# Computed single-round replacements in a 69-residue minibinder against putative nuclease HARBI1

The target was the putative nuclease HARBI1 from *Ischnura elegans*; the sequence shown may be one domain of it.

Target sequence: MRQVLSLSGMVICIPSKGEYEAIGAGFARMARSDELRCVVGAIHGCHVEVMPSGPNRADYFSRKLRYSIQFQAVCDHMGKFVDVFAEYPGSVHYSRVFMASLLYVNALYPPQGYAILGDSGYPCIAEPIAVLTPYREPVAGPIQARFNAHHRRGRNIIERSFGMLKTRWNCIFMKRVTLRHTRVANVIGACCIMHNICLTNGDILVGGELVGEEEYMVGMVGHHENGFNLRDNIARRMS

Starting binder sequence: MSDIIKKLRTSKDPEKAKEAIRQLAKELREDPGLLMEFADKVVAVVFKNPGKKLSDVTQEELLEAIDSL

Both the complexes and the binding outcomes described here were computed from models, and none was measured.

1. The first variant carried three replacements, E37D and F47R in helix 3 and L62I in helix 4. It is predicted to bind better than the starting design, and all three replacements were carried forward as the running best. Neither Glu37 nor Phe47 had a steady contact with the target, and nor did Asp37 or Arg47. Leu62 lay against target Ile193, and Ile62 kept that contact. The contacts therefore do not explain the gain, and no single replacement can be credited with it.

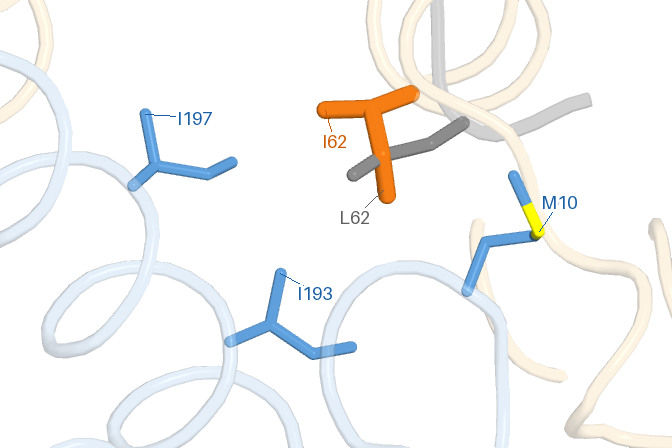
Close-up of L62I, with the old side chain in gray, the new one in orange and target residues Met10, Ile193 and Ile197 in blue. Throughout, dashed lines are the polar contacts of just the one model drawn; a bond that most other predictions lack is treated as absent in the text.

2. The second variant combined A25W in helix 2 with I62F in helix 4. Predicted affinity fell sharply, and the running best was kept. In that design, the small Ala25 sat near target Arg168, Trp169, Met194 and Cys198 with only slight contact, while Ile62 packed against target Ile193. The variant could not be placed on the target with confidence, so its new contacts cannot be read. Both replacements added bulk, which may have been hard to accommodate, but the pair does not show which one mattered more.

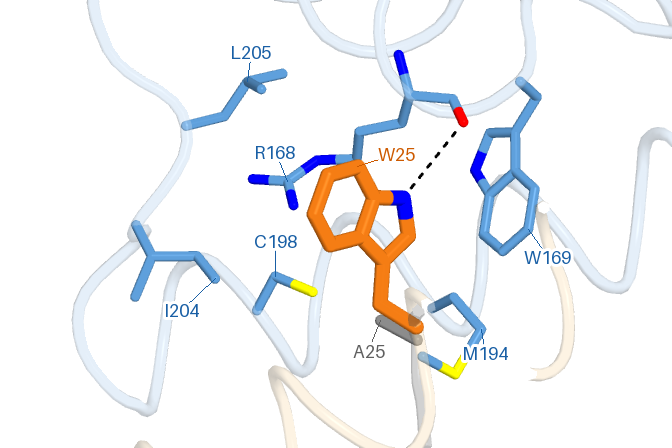
Close-up of A25W, with target residues Arg168, Trp169, Met194, Cys198, Ile204 and Leu205.

3. Three neighboring positions in helix 2 changed together in the third variant: R22H, L24Y and A25R. It is expected to be a much weaker binder, and it was not carried forward. In the running best, Arg22 lay against target Asp203, Leu24 packed on target Met194, and Ala25 only grazed its surroundings. No reliable pose emerged for the variant. One plausible factor is charge, since A25R would put a positive side chain near the target's own Arg168, but the three replacements cannot be separated.

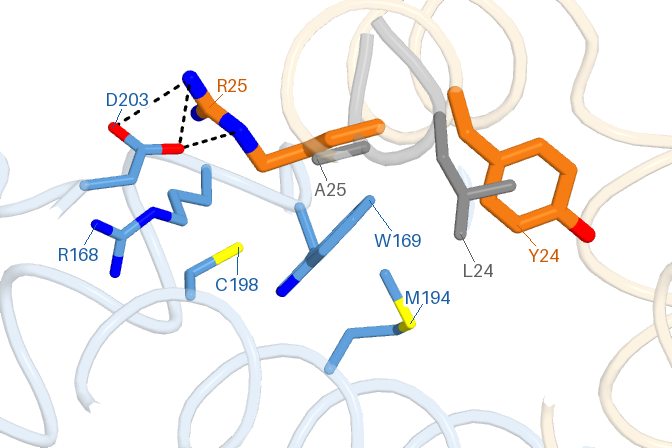
Close-up of A25R and L24Y, with target residues Arg168, Trp169, Met194, Cys198 and Asp203.

4. The fourth variant paired I21L in helix 2 with R47K in helix 3. Predicted affinity was essentially unchanged, so the running best stayed in place. Ile21 had packed against target Ile197, Cys198 and Asn201; Leu21 kept the first and last of these but lost Cys198. Position 47 touched nothing on the target before or after. Elsewhere, the binder's Leu54 came to rest on target Ile12, and its Ile62 on target Ile197. The likeness of the side chains, one greasy pair and one positively charged pair, probably accounts for the small effect.

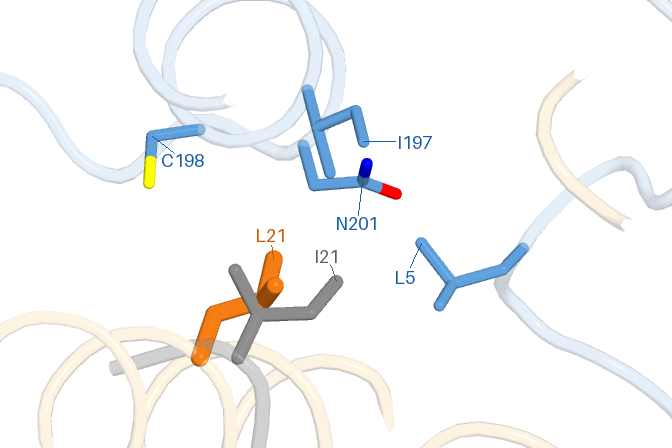
Close-up of I21L, with target residues Leu5, Ile197, Cys198 and Asn201.

5. A single replacement, A25I in helix 2, made up the fifth variant. It is predicted to bind worse, and Ala25 was retained. Ile25 made fuller contact with target Arg168, Trp169, Met194 and Cys198 than alanine had. Its neighbors on the same helix paid for this: Ile21 lost target Cys198, Leu28 lost target Met194, and Arg29 lost target Arg168. The larger side chain seems to have displaced contacts that were already in place, so filling this spot brought no predicted benefit.

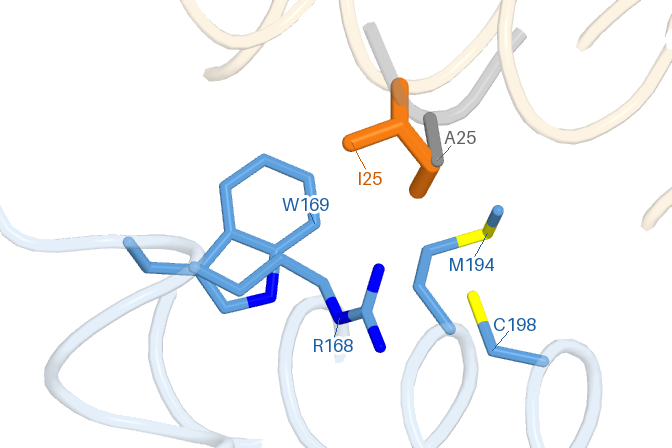
Close-up of A25I, with target residues Arg168, Trp169, Met194 and Cys198.

6. R29E in helix 2 was joined by D56E in a loop in the sixth variant. Predicted affinity fell, and neither replacement was kept. Arg29 had packed on target Arg168 and Trp169, whereas Glu29 held only Trp169. Asp56 had been lightly in touch with target Met10, and Glu56 lost even that. The binder also shifted on the target. A negative side chain near target Arg168 might have been expected to help, so charge alone does not explain this result.

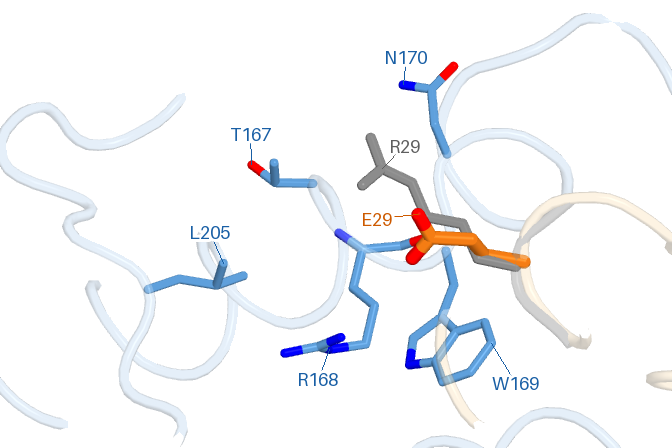
Close-up of R29E, with target residues Thr167, Arg168, Trp169, Asn170 and Leu205.

7. The seventh variant brought together A25Y in helix 2 and L54M in a loop. It is expected to be a far weaker binder than the running best, which was retained. Tyr25 packed on target Arg168 and Trp169, and Met54 reached target Gly189, where Leu54 had made no steady contact. The binder's Ser55 also gained target Ile12, and its Ile62 gained target Ile197. These added contacts did not rescue the prediction. The bulk of Tyr25 may have been costly, though L54M was not tested apart from it.

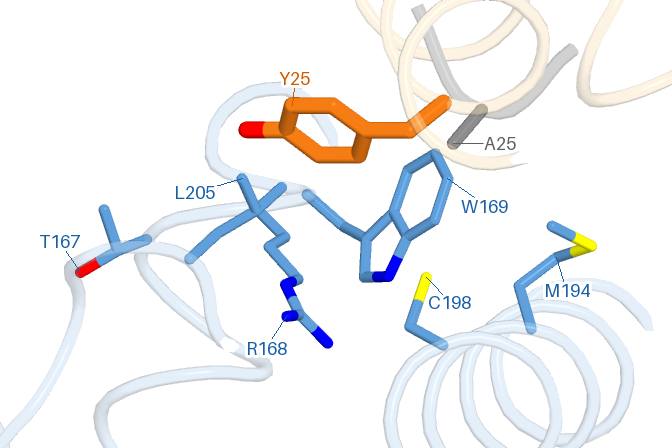
Close-up of A25Y, with target residues Thr167, Arg168, Trp169, Met194, Cys198 and Leu205.

8. L54D, in the loop before helix 4, was the only replacement in the eighth variant. The prediction showed no meaningful change, and Leu54 stayed in the running best. Leu54 had no steady partner on the target, and Asp54 came only loosely near target Asn186. The binder's Ile62 picked up target Ile197 as well. With so little contact to lose at position 54, a switch from greasy to charged appears to have been tolerated.

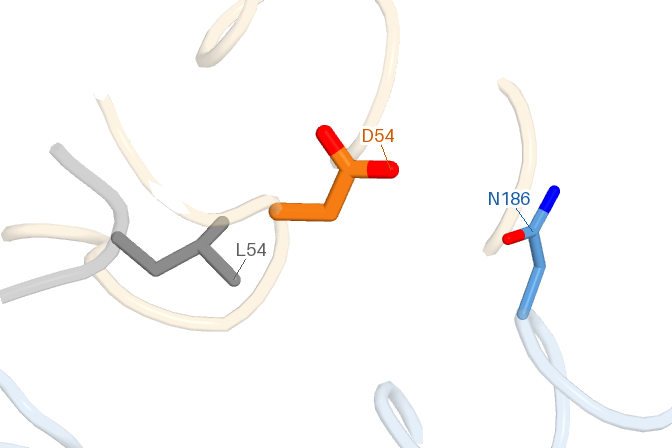
Close-up of L54D, with the old binder laid onto the new pose and target residue Asn186 drawn.

9. The ninth variant held A25I in helix 2 together with L54V and V57Y in the loop. It is predicted to bind much worse, and the running best was unchanged. Ile25 packed on target Arg168 and Trp169, and Val54 found target Val11 and Ile193. Tyr57, however, had no steady contact, where Val57 had lightly met target Gly9, Met10 and Val11. The pose moved, and the binder's Ile21 and Leu28 again lost target Cys198 and Met194. A25I had been unfavorable alone; the larger drop may reflect the added bulk of Tyr57, but L54V changed too.

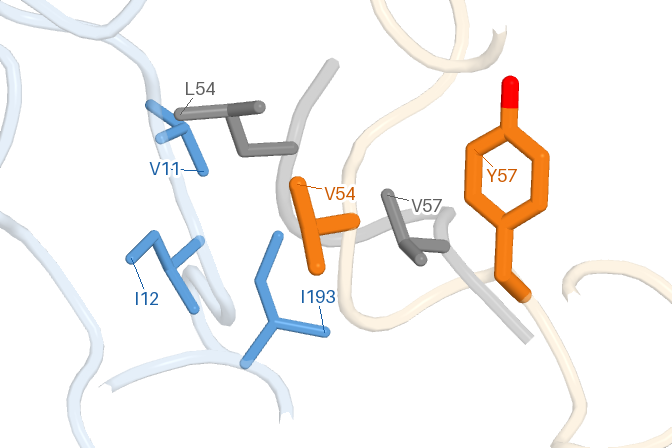
Close-up of L54V and V57Y, with the old binder laid onto the new pose and target residues Val11, Ile12 and Ile193 drawn.

10. In the tenth variant, A25V in helix 2 was combined with F38N in helix 3 and L54N in the loop. Predicted affinity dropped steeply, and none of the three was carried forward. Phe38 had packed on target Ala190 and Met194, a greasy patch, while Ala25 and Leu54 contributed little direct contact. The modeled complex was too uncertain for new contacts to be assigned. Replacing a large aromatic side chain with polar asparagine may have weakened that patch, although the effects of the three replacements remain mixed.

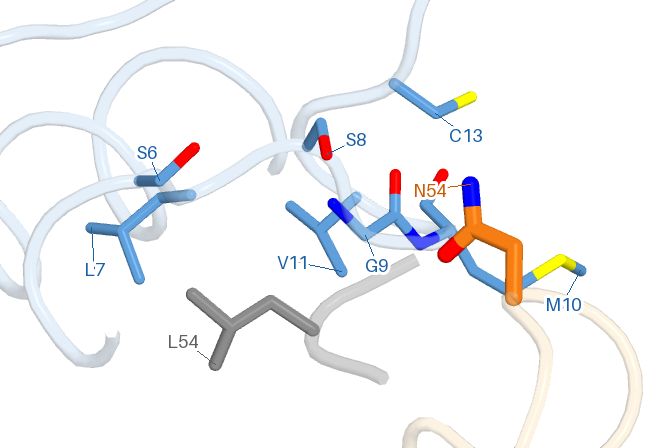
Close-up of L54N, with the variant laid onto the earlier design's pose and target residues Ser6, Leu7, Ser8, Gly9, Met10, Val11 and Cys13 drawn.

11. A25L in helix 2 and I62Y in helix 4 formed the eleventh variant. It is expected to be a far weaker binder, leaving the running best as it was. Leu25 packed on target Arg168, Trp169 and Met194. Tyr62 gave up target Ile193 and moved to target Met10 and Val11. The binder's Ile21 lost target Cys198, and its Leu35 lost target Cys191. New contacts thus came at the expense of old ones, perhaps because both side chains were larger, but the pair does not separate their effects.

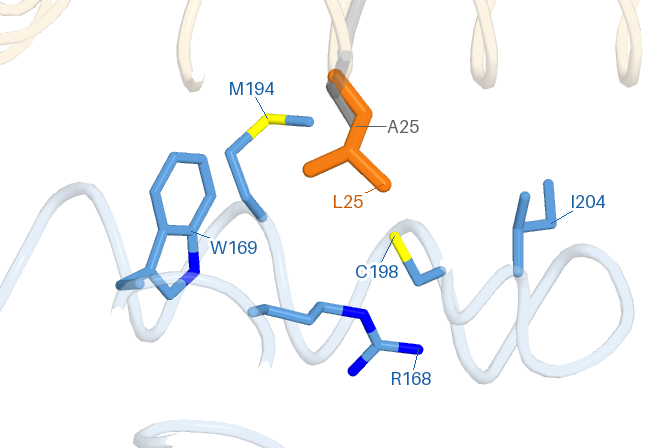
Close-up of A25L, with target residues Arg168, Trp169, Met194, Cys198 and Ile204.

12. The twelfth variant introduced three aromatic side chains: M36F in helix 3, and L54W and D56W in the loop. It is predicted to bind about as well as the running best, and was not adopted. Phe36 kept target Leu179, Arg183 and Val187 and added Ile172. Trp54 packed on target Val84, Asn186 and Gly189. Trp56 packed on target Met10 and Cys13, and its backbone hydrogen-bonded with the backbone of target Ile12. The binder's Thr58 also gained target Met10. Why so much added contact brought no predicted gain is not clear from the model.

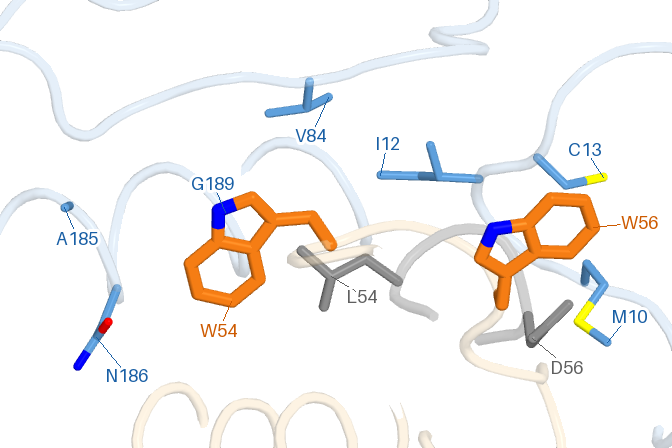
Close-up of L54W and D56W, with the old binder laid onto the new pose and target residues Met10, Ile12, Cys13, Val84, Ala185, Asn186 and Gly189 drawn.

13. The thirteenth variant contained I21Q in helix 2, R47L in helix 3 and V57Y in the loop. Predicted affinity fell by a wide margin, and the running best was retained. Ile21 had been packed against target Ile197, Cys198 and Asn201, Arg47 had no steady contact, and Val57 had only light ones. No trustworthy placement was obtained for the variant. Polar Gln21 is probably a poorer match than isoleucine for the greasy side chain of target Ile197, yet the other two replacements may have contributed.

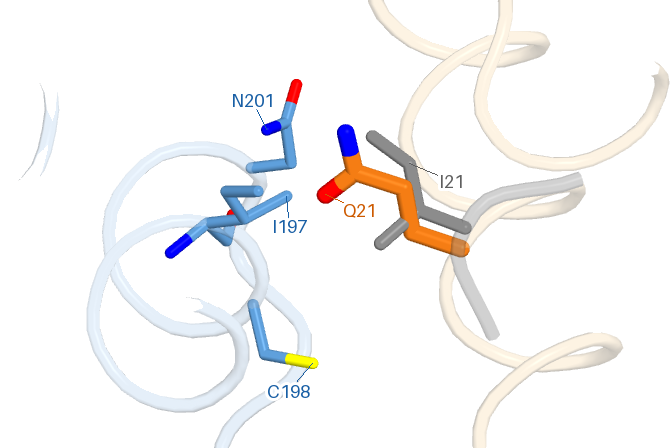
Close-up of I21Q, with the variant laid onto the earlier design's pose and target residues Ile197, Cys198 and Asn201 drawn.

14. V43L, in helix 3, was the sole replacement in the fourteenth variant. It is predicted to bind better, and Leu43 entered the running best. Valine and leucine both packed on target Asn186, so the direct contact was preserved. Other binder residues gained: Leu54 packed on target Ile12, and Gln59 packed on target Leu7 while its side chain hydrogen-bonded to the backbone of target Ser6. The slightly larger greasy side chain may have helped the binder settle in a more favorable position.

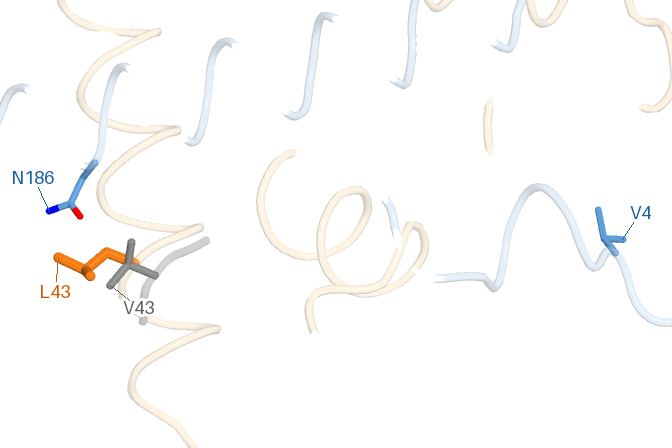
Close-up of V43L, with target residues Val4 and Asn186.

15. The fifteenth variant changed one residue, V46Y in helix 3. It is expected to be a much weaker binder, and Val46 was kept. Neither side chain had a steady contact with the target. The one recorded loss was at a distance, where the side chain of the binder's Gln59 no longer hydrogen-bonded to the backbone of target Ser6. That loss alone hardly explains so large a drop; tyrosine's bulk may have disturbed the binder itself.

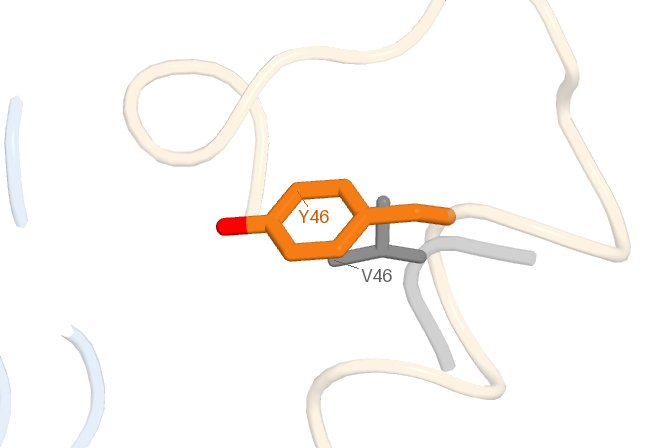
Close-up of V46Y, where no target residue is close enough to be drawn.

16. The sixteenth variant joined R29A in helix 2 with S55T in the loop. It is predicted to bind better, and both replacements were carried into the running best. Arg29 had packed on target Arg168, Trp169 and Leu205, while the much smaller Ala29 kept only Trp169. Ser55 had lain loosely near target Met10, Ile12 and Cys13; Thr55 packed on Ile12. Threonine's extra methyl group may suit that greasy partner, but the contribution of each replacement is unresolved.

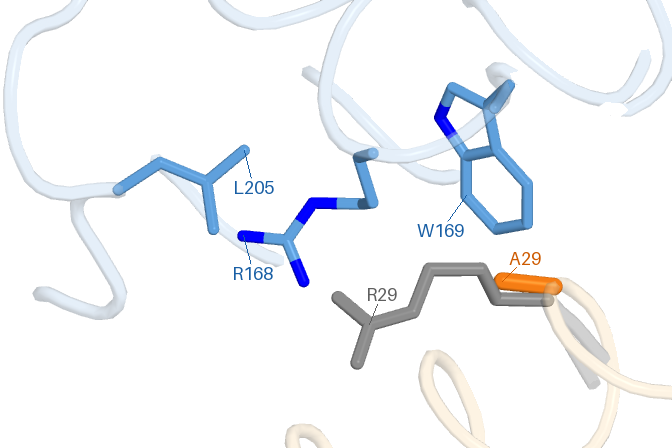
Close-up of R29A, with target residues Arg168, Trp169 and Leu205.

The overall best design was the sixteenth variant, which carried E37D, F47R, L62I, V43L, R29A and S55T relative to the start. It is predicted to bind far better than the starting design, in a confidently modeled pose.

Final binder sequence: MSDIIKKLRTSKDPEKAKEAIRQLAKELAEDPGLLMDFADKVLAVVRKNPGKKLTDVTQEEILEAIDSL

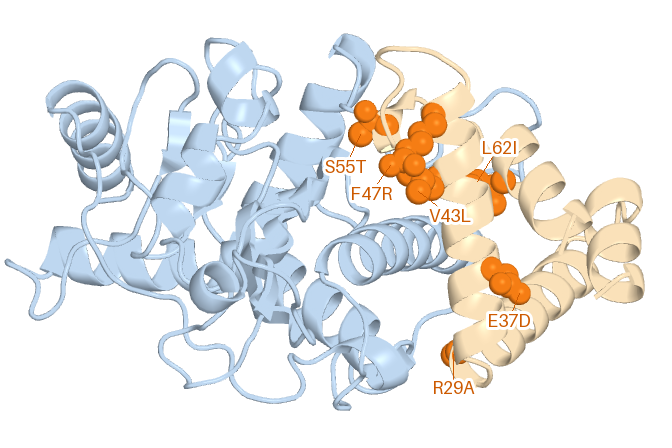
The whole final complex, with the target in pale blue, the binder in pale orange and the side chains that differ from the start shown as orange spheres.

**What this target wants from a binder**

The predictions favor a greasy core on helices 2 and 3. In the final model, the binder's Ile21, Leu24 and Leu28 packed on target Trp169, Met194, Ile197 and Cys198, while Leu35, Met36 and Phe38 covered target Ile172, Leu179, Val187, Ala190 and Cys191. Leucine was tolerated at position 21 and phenylalanine at 36, each alongside other replacements. Polar side chains at 21 and 38 appeared only in much weaker predicted binders, also in combination.

Charge suits the edges: binder Arg22 formed a salt bridge with target Asp203, and binder Asp40 with target Arg183. Near target Thr167 to Asn170, alanine at 29 was part of an improvement, whereas glutamate was part of a decline.

Position 25 favors a small alanine. Isoleucine was worse alone, and every other larger residue tried there came in a much weaker predicted binder. Leucine at 43 was favored over valine, and tyrosine at 46 is best avoided; both were tested alone. Isoleucine at 62 fits target Ile193 and Ile197, while aromatic replacements there failed only alongside changes at 25. Position 54 is permissive, and tyrosine at 57 looks risky, though it was never isolated. Finally, Gln59 is worth keeping for its side-chain hydrogen bond to the backbone of target Ser6. More contact did not reliably mean better predicted binding.